A nanobody against a Flavobacteriaceae histidine phosphatase

The starting design, a 119-residue nanobody, could not be placed reliably on its target, a histidine phosphatase superfamily protein (branch 1) from Flavobacteriaceae. Every structure and binding outcome here was computed rather than measured.

Target sequence: MLRHLIILCIACFSINVMSQIQNTDNITTYYFIRHAEKDRSNPSEKNPHLTAVGHQRAADWNDILQHITFDAVYATDYHRTKETAQPVAEKNNLQLTIYNTKAYYNEAFKLATQGKTVLVVGHSNTTPEFVNAVIGRNKYGPIDDANNGNLYIVTISDAFTNATLLTIN

Starting design: QVKLEESGGGLVQAGRSLRLSCAASEHISSFKGMGWFRQAPGKERESVAVIFISSNYTSYADSVKGRFTISRDNAKKTLYLQMNSLKPEDTAVYYCAARTRFFAGFDSWGQGTQVTVSS

The predicted pose of the binder on its target:
């Protein structure tokens, strides 16, 4: 009986110490972009590849983001998002991590990305929804279909969450 | 105005090598991208190899991967294309191209140099 109370107290103390250590140094940074220009020549194709212009934009994203060291690169399981993410992933020696738009920003994602710098590539509707979920409010609407240049930068600490939107064209 | 001038083309036997050069009127660091394109008779112009100047990221057409290498010499303001293991289907006019803006097309082009690969 006394032994179990001592073990419980030690576990509670250890949990508190680990929380304090994480709180002082733990900054999470997300970079969100929509996939680049997709091939629209076949309207019935549900998983089109990028166009040549889209591949150029994917590589341009790598140039624009070149001074950021990424710890992880996430994309949905579509050709266009994976191809958009690939140049940045290659530069950082990372494999793509696949995420599902029906279960984005869940506890597993939060734990896996805590304290990291992460690129997240998604879609015109779901990318701003993901950003809104991270910041906890409906700040950003759907991306216009012709707009492939939005960059959402979200920084999270225990003290605050900040979001900045840039459009690069 | 940016000027690009290709050289090094010619007639070459299949299996041999050829090196193309592109002299630029501006420092290469002033461009966001440079590349080599080609156009065979009756065909659309296609990308062969592209280099992204800030990152040195390169991209190649599938048909030339492992055979062609794009490179540059900043001091000489020159872009190169090393073409190894040439095939008759590589026969085309080869163009050097450059662009100055992210998310934009190539807006400066050379006059082209003919490469003819005989069997």
């Amino acid at each position: 009986m006394l032994r179990h109370l001592i073990i419980l107290c030690i576990a509670c103390f250890s949990i508190n110490v680990m929380s304090q250590i994480q709180n002082t140094d733990n900054i999470t940074t997300y970079y969100f972009i929509r996939h680049a220009e997709k091939d629209r020549s076949n309207p019935s194709e549900k998983n089109p590849h990028l166009t040549a212009v889209g591949h150029q934009r994917a590589a341009d994203w790598n140039d624009i983001l070149q001074h950021i060291t990424f710890d992880a690169v996430y994309a949905t399981d579509y050709h266009r998002t994976k191809e958009t993410a690939q140049p940045v992933a290659e530069k950082n020696n990372l494999q793509l991590t696949i995420y599902n738009t029906k279960a984005y920003y869940n506890e597993a994602f939060k734990l896996a990305t805590q304290g990291k710098t992460v690129l997240v590539v998604g879609h015109s509707n779901t990318t701003p929804e993901f950003v809104n979920a991270v910041i906890g409010r409906n700040k950003y609407g759907p991306i216009d279909d012709a707009n492939n240049g939005n960059l959402y930068i979200v920084t999270i600490s225990d003290a605050f969450t900040n979001a900045t939107l840039l459009t690069i064209n | 105005q940016v000027k690009l001038e290709e050289s090094g083309g010619g007639l070459v036997q299949a299996g041999r090598s050829l090196r193309l050069s592109c002299a630029a009127s501006e420092h290469i660091s002033s461009f966001k991208g440079m590349g080599w394109f080609r156009q065979a008779p009756g065909k659309e112009r296609e990308s062969v190899a592209v280099i992204f100047i800030s990152s040195n990221y390169t991209s190649y057409a599938d048909s030339v991967k492992g055979r062609f290498t794009i490179s540059r010499d900043n001091a000489k303001k020159t872009l190169y294309l090393q073409m190894n293991s040439l095939k008759p289907e590589d026969t085309a006019v080869y163009y050097c191209a450059a662009r100055t803006r992210f998310f934009a097309g190539f807006d400066s082009w050379g006059q082209g140099t003919q490469v003819t690969v005989s069997s």

Numbering runs sequentially along each chain, without an antibody scheme. Each substitution was made in the best binder so far, called the template.

The first design changed F to Y at position 103, a CDR3 residue with no assignable contacts. Predicted affinity decreased relative to the template. The binder still had no settled position, leaving the hydroxyl's cost unexplained.

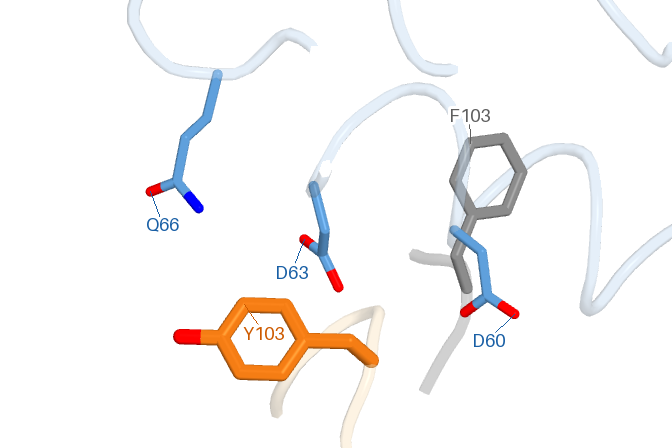
F to Y at position 103, old binder overlaid on the new pose, with the old side chain gray, the new orange, and target D60, D63 and Q66 blue. Dashes in these pictures mark polar contacts in a single prediction; the description keeps to bonds found in a majority of the models.

Next came N to G at position 56, in CDR2, also without defined partners. Per the model, recognition was probably about unchanged. Removing the amide produced no dependable pose, and the template stayed.

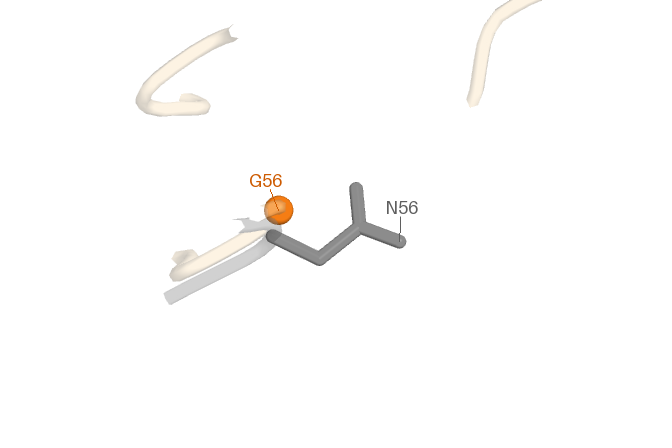
N to G at position 56, with no target residue near enough to draw.

Another design carried S to G at position 54, a CDR2 serine likewise lacking assignable contacts. It far outperformed the template in predicted binding and replaced it. The binder now docked, with its G54 backbone hydrogen-bonded to target D63. Glycine is small and adopts backbone angles difficult for other residues, which may have let the loop fit against the aspartate.

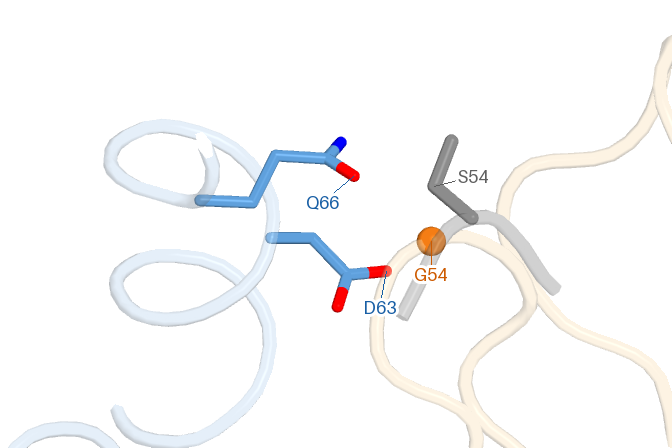
S to G at position 54, with target D63 and Q66.

In this complex, binder F102 in CDR3 rested against target D60, D63 and I64. Changing F to L at position 102 was predicted to leave binding much less tight. The pose became uncertain, perhaps because leucine could not cover the helix as a flat ring did.

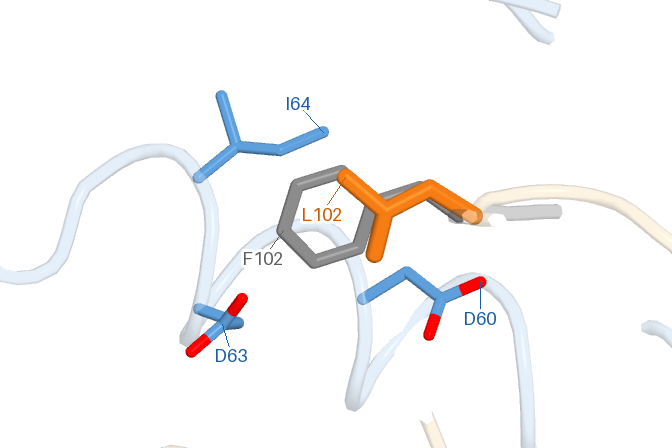
F to L at position 102, with target D60, D63 and I64.

F to Y at position 103 was then tried on the docked template. Here the phenylalanine touched target R57, D60, W61, I64, I168 and N169, and its backbone hydrogen-bonded to D60. There was reason to expect much weaker binding. No reliable placement remained, suggesting that this partly nonpolar pocket could not accommodate a hydroxyl.

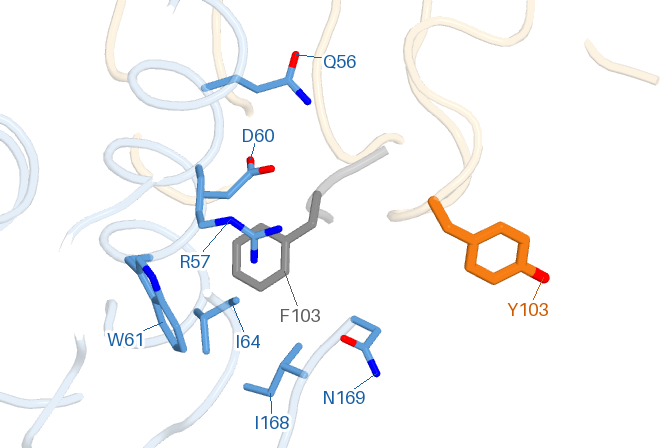
F to Y at position 103, overlaid on the template pose, with target Q56, R57, D60, W61, I64, I168 and N169.

S to E at position 55 replaced a CDR2 serine that hydrogen-bonded to target D63 through both backbone and side chain. The substitution was predicted to weaken binding greatly. Docking became doubtful, plausibly because a hydrogen-bond donor had given way to a negative charge beside the aspartate.

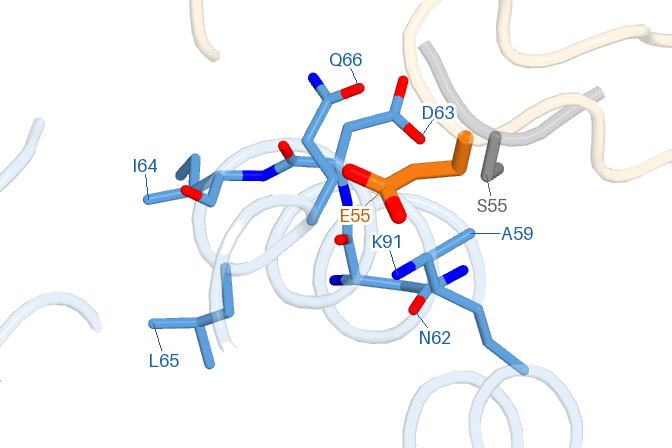
S to E at position 55, overlaid on the template pose, with target residues including N62, D63 and Q66.

With F to I at position 102, a branched chain replaced the ring lying on target D60, D63 and I64. Computed affinity fell far below the template's. The binder lost its defined position, so hydrophobicity alone seemed insufficient.

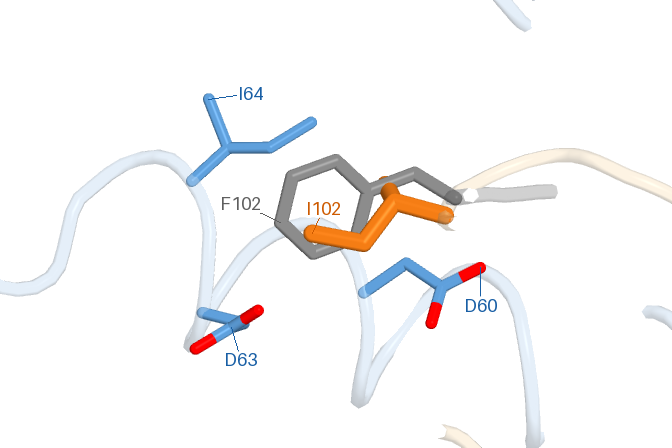
F to I at position 102, with target D60, D63 and I64.

F to D at position 102 exchanged the same ring for a short acid. Per the model, this probably impaired recognition severely. No clear pose emerged, and aspartate likely both sacrificed the packing and repelled target D60 and D63.

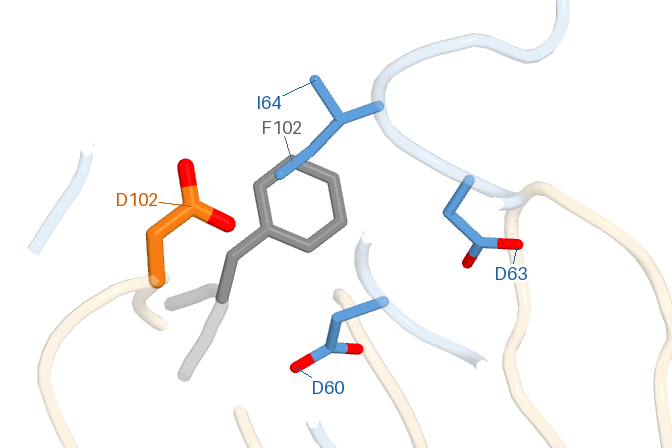
F to D at position 102, overlaid on the template pose, with target D60, D63 and I64.

G to E at position 105 altered a CDR3 residue with no lasting target contact. This design outperformed the template in modelled binding and was carried forward. The glutamate found no consistent partner either, so contacts did not explain the gain.

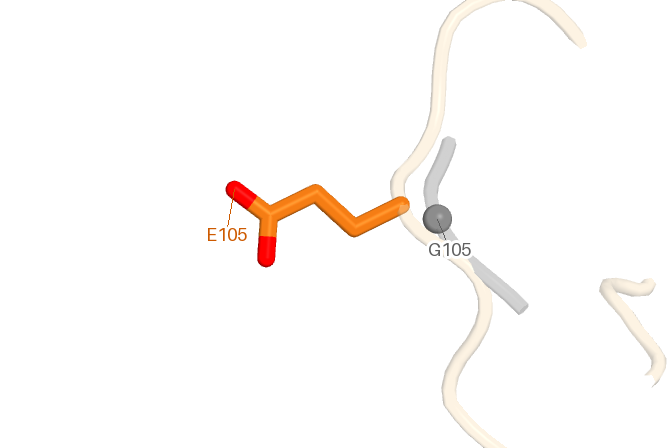
G to E at position 105, with no target residue near enough to draw.

I to H at position 53 replaced a CDR2 residue that only grazed target D63. The binder was expected to hold less tightly. Histidine brushed the same aspartate just as lightly, leaving the cause unclear.

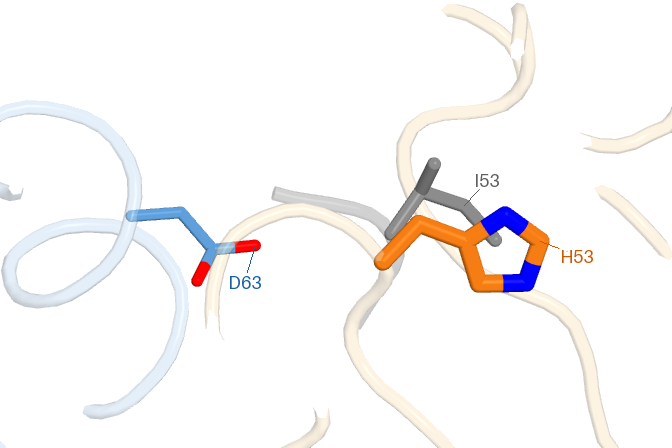
I to H at position 53, with target D63.

F to L at position 102 was repeated with binder E105 present, the ring still meeting target D60, D63 and I64. There was again reason to expect much weaker binding. Placement became unreliable, suggesting that the glutamate could not compensate for the missing ring.

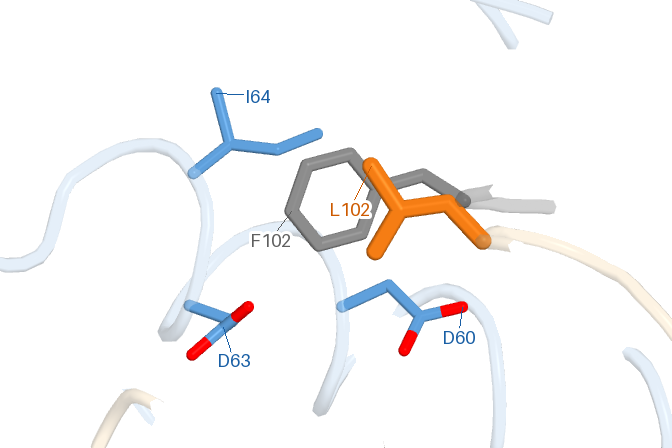
F to L at position 102, with target D60, D63 and I64.

S to Y at position 55 put a bulky ring in place of the serine doubly hydrogen-bonded to target D63. It was predicted to weaken binding sharply. The pose was no longer defined; like glutamate, tyrosine was probably too long to reproduce serine's close bond.

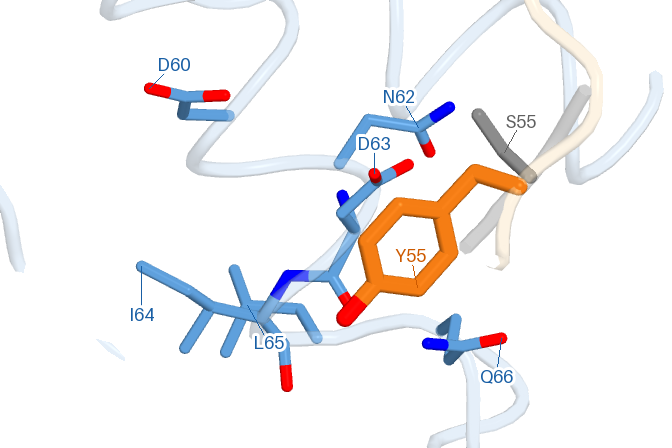
S to Y at position 55, overlaid on the template pose, with target residues including N62, D63 and Q66.

F to M at position 52 removed a CDR2 ring that lay against target Q56, A59 and D60. Predicted affinity dropped steeply relative to the template. No convincing arrangement remained, perhaps because flexible methionine lacked the ring's broad, rigid face.

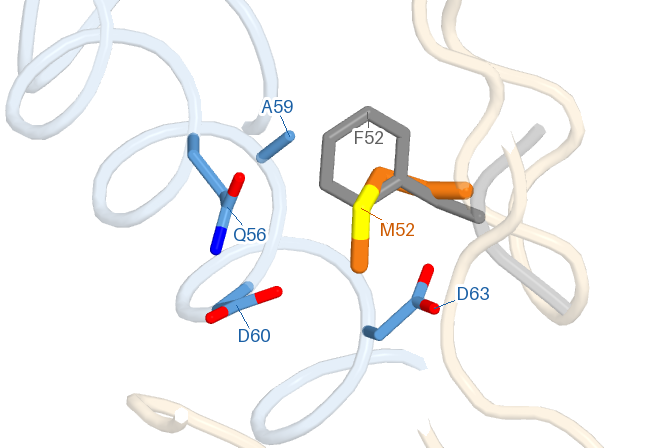
F to M at position 52, with target Q56, A59, D60 and D63.

F to G at position 103 deleted the side chain nestled among target R57, D60, W61, I64 and I168. Per the model, recognition probably suffered greatly. The binder could not be placed with confidence. Glycine could in principle have kept the backbone bond to target D60, so the ring's packing appeared necessary.

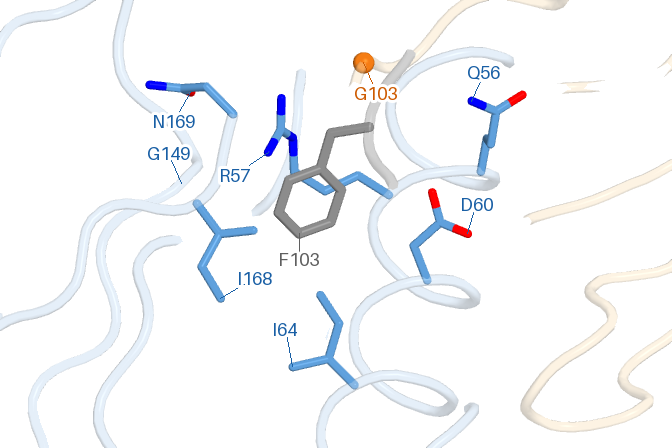
F to G at position 103, overlaid on the template pose, with target residues including R57, D60, I64 and I168.

F to L at position 103 offered that same pocket an aliphatic side chain. This design fell far short of the template in computed binding. Its pose was uncertain too, and together with tyrosine and glycine it suggested a site closely fitted to phenylalanine.

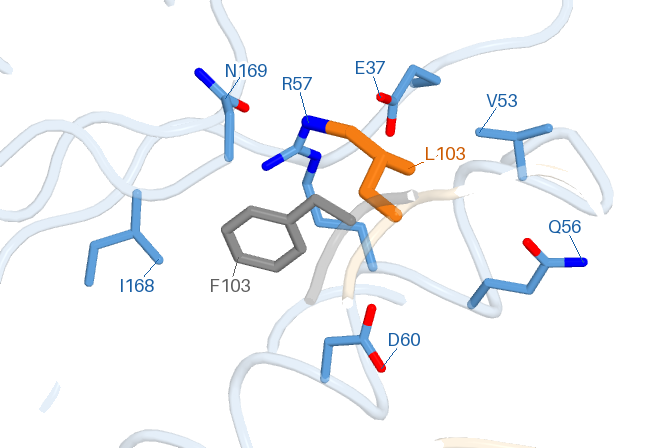
F to L at position 103, with target residues including R57, D60 and I168.

Y to L at position 57 changed a CDR2 residue resting on target A59. The design was predicted to bind more tightly and became the template. Leucine kept the same partner, and its smaller nonpolar side chain may have fitted the alanine's methyl group more comfortably.

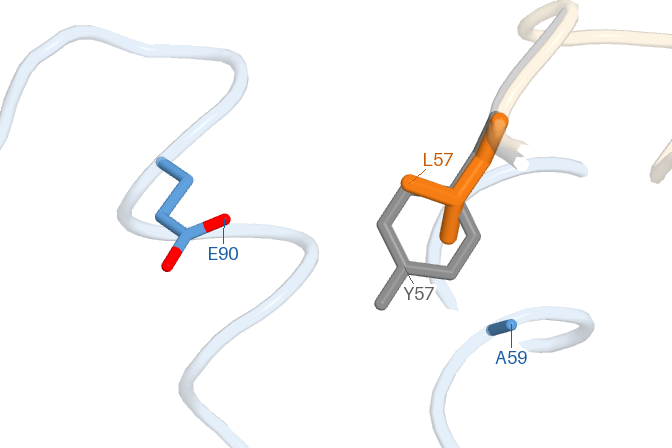
Y to L at position 57, with target A59 and E90.

R to P at position 99 replaced a CDR3 arginine that leaned on target Q56 and formed a salt bridge with target D60. There was reason to expect far weaker binding. Reliable docking was lost. Proline removed the charge and may also have distorted the loop, effects this design could not separate.

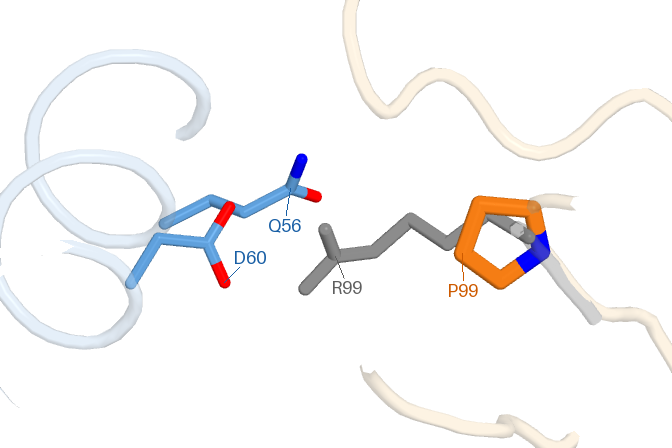
R to P at position 99, overlaid on the template pose, with target Q56 and D60.

G to S at position 54 restored the original residue where glycine's backbone bonded to target D63. The substitution was predicted to weaken binding greatly. Serine pressed against that aspartate but lacked the hydrogen bond, supporting the inference that glycine allowed the backbone to approach favorably.

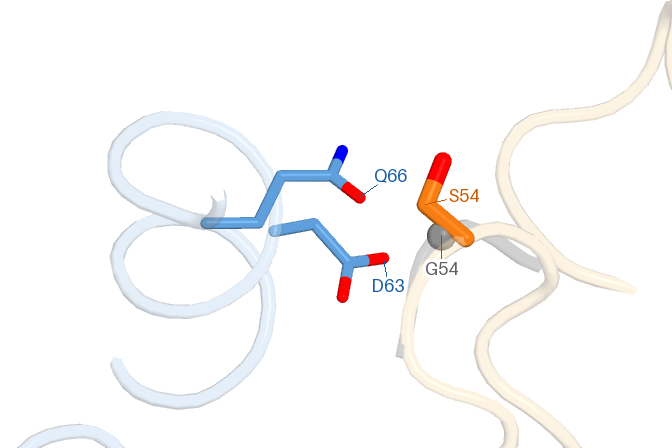
G to S at position 54, with target D63 and Q66.

The best design combined S to G at position 54, Y to L at position 57 and G to E at position 105. It had a confidently modelled interface and far better predicted binding than the start.

Final design: QVKLEESGGGLVQAGRSLRLSCAASEHISSFKGMGWFRQAPGKERESVAVIFIGSNLTSYADSVKGRFTISRDNAKKTLYLQMNSLKPEDTAVYYCAARTRFFAEFDSWGQGTQVTVSS

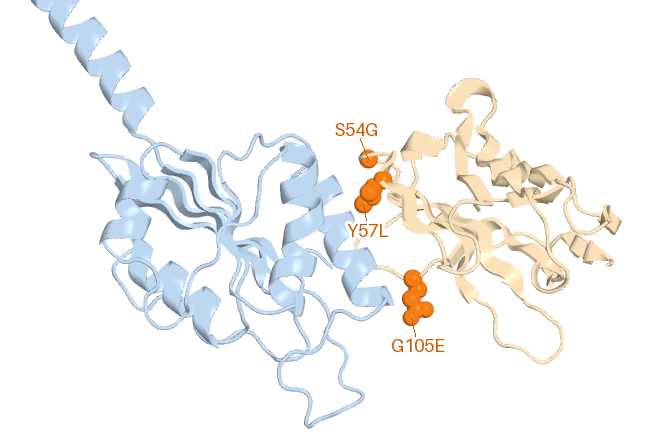
The final complex, target pale blue and binder pale orange, with side chains that differ from the start as orange spheres.

The predictions favored a binder that set CDR2 and CDR3 against the target's helical stretch from Q56 to I64 and gave both of its aspartates polar partners. Target D63 took hydrogen bonds from binder G54 and S55. Target D60 took a salt bridge from binder R99 and a backbone bond from binder F103, while the backbone of binder A104 bonded to target Q56.

Around these bonds, the predictions favored phenylalanines at binder positions 52, 102 and 103, and leucine over tyrosine at 57. They also preferred isoleucine at 53 and glutamate at 105, for reasons the contacts did not reveal. The changes to avoid were serine at 54, a long or acidic side chain at 55, proline at 99, a hydroxyl on the ring at 103, and the loss of any of the three rings, even to another hydrophobic residue.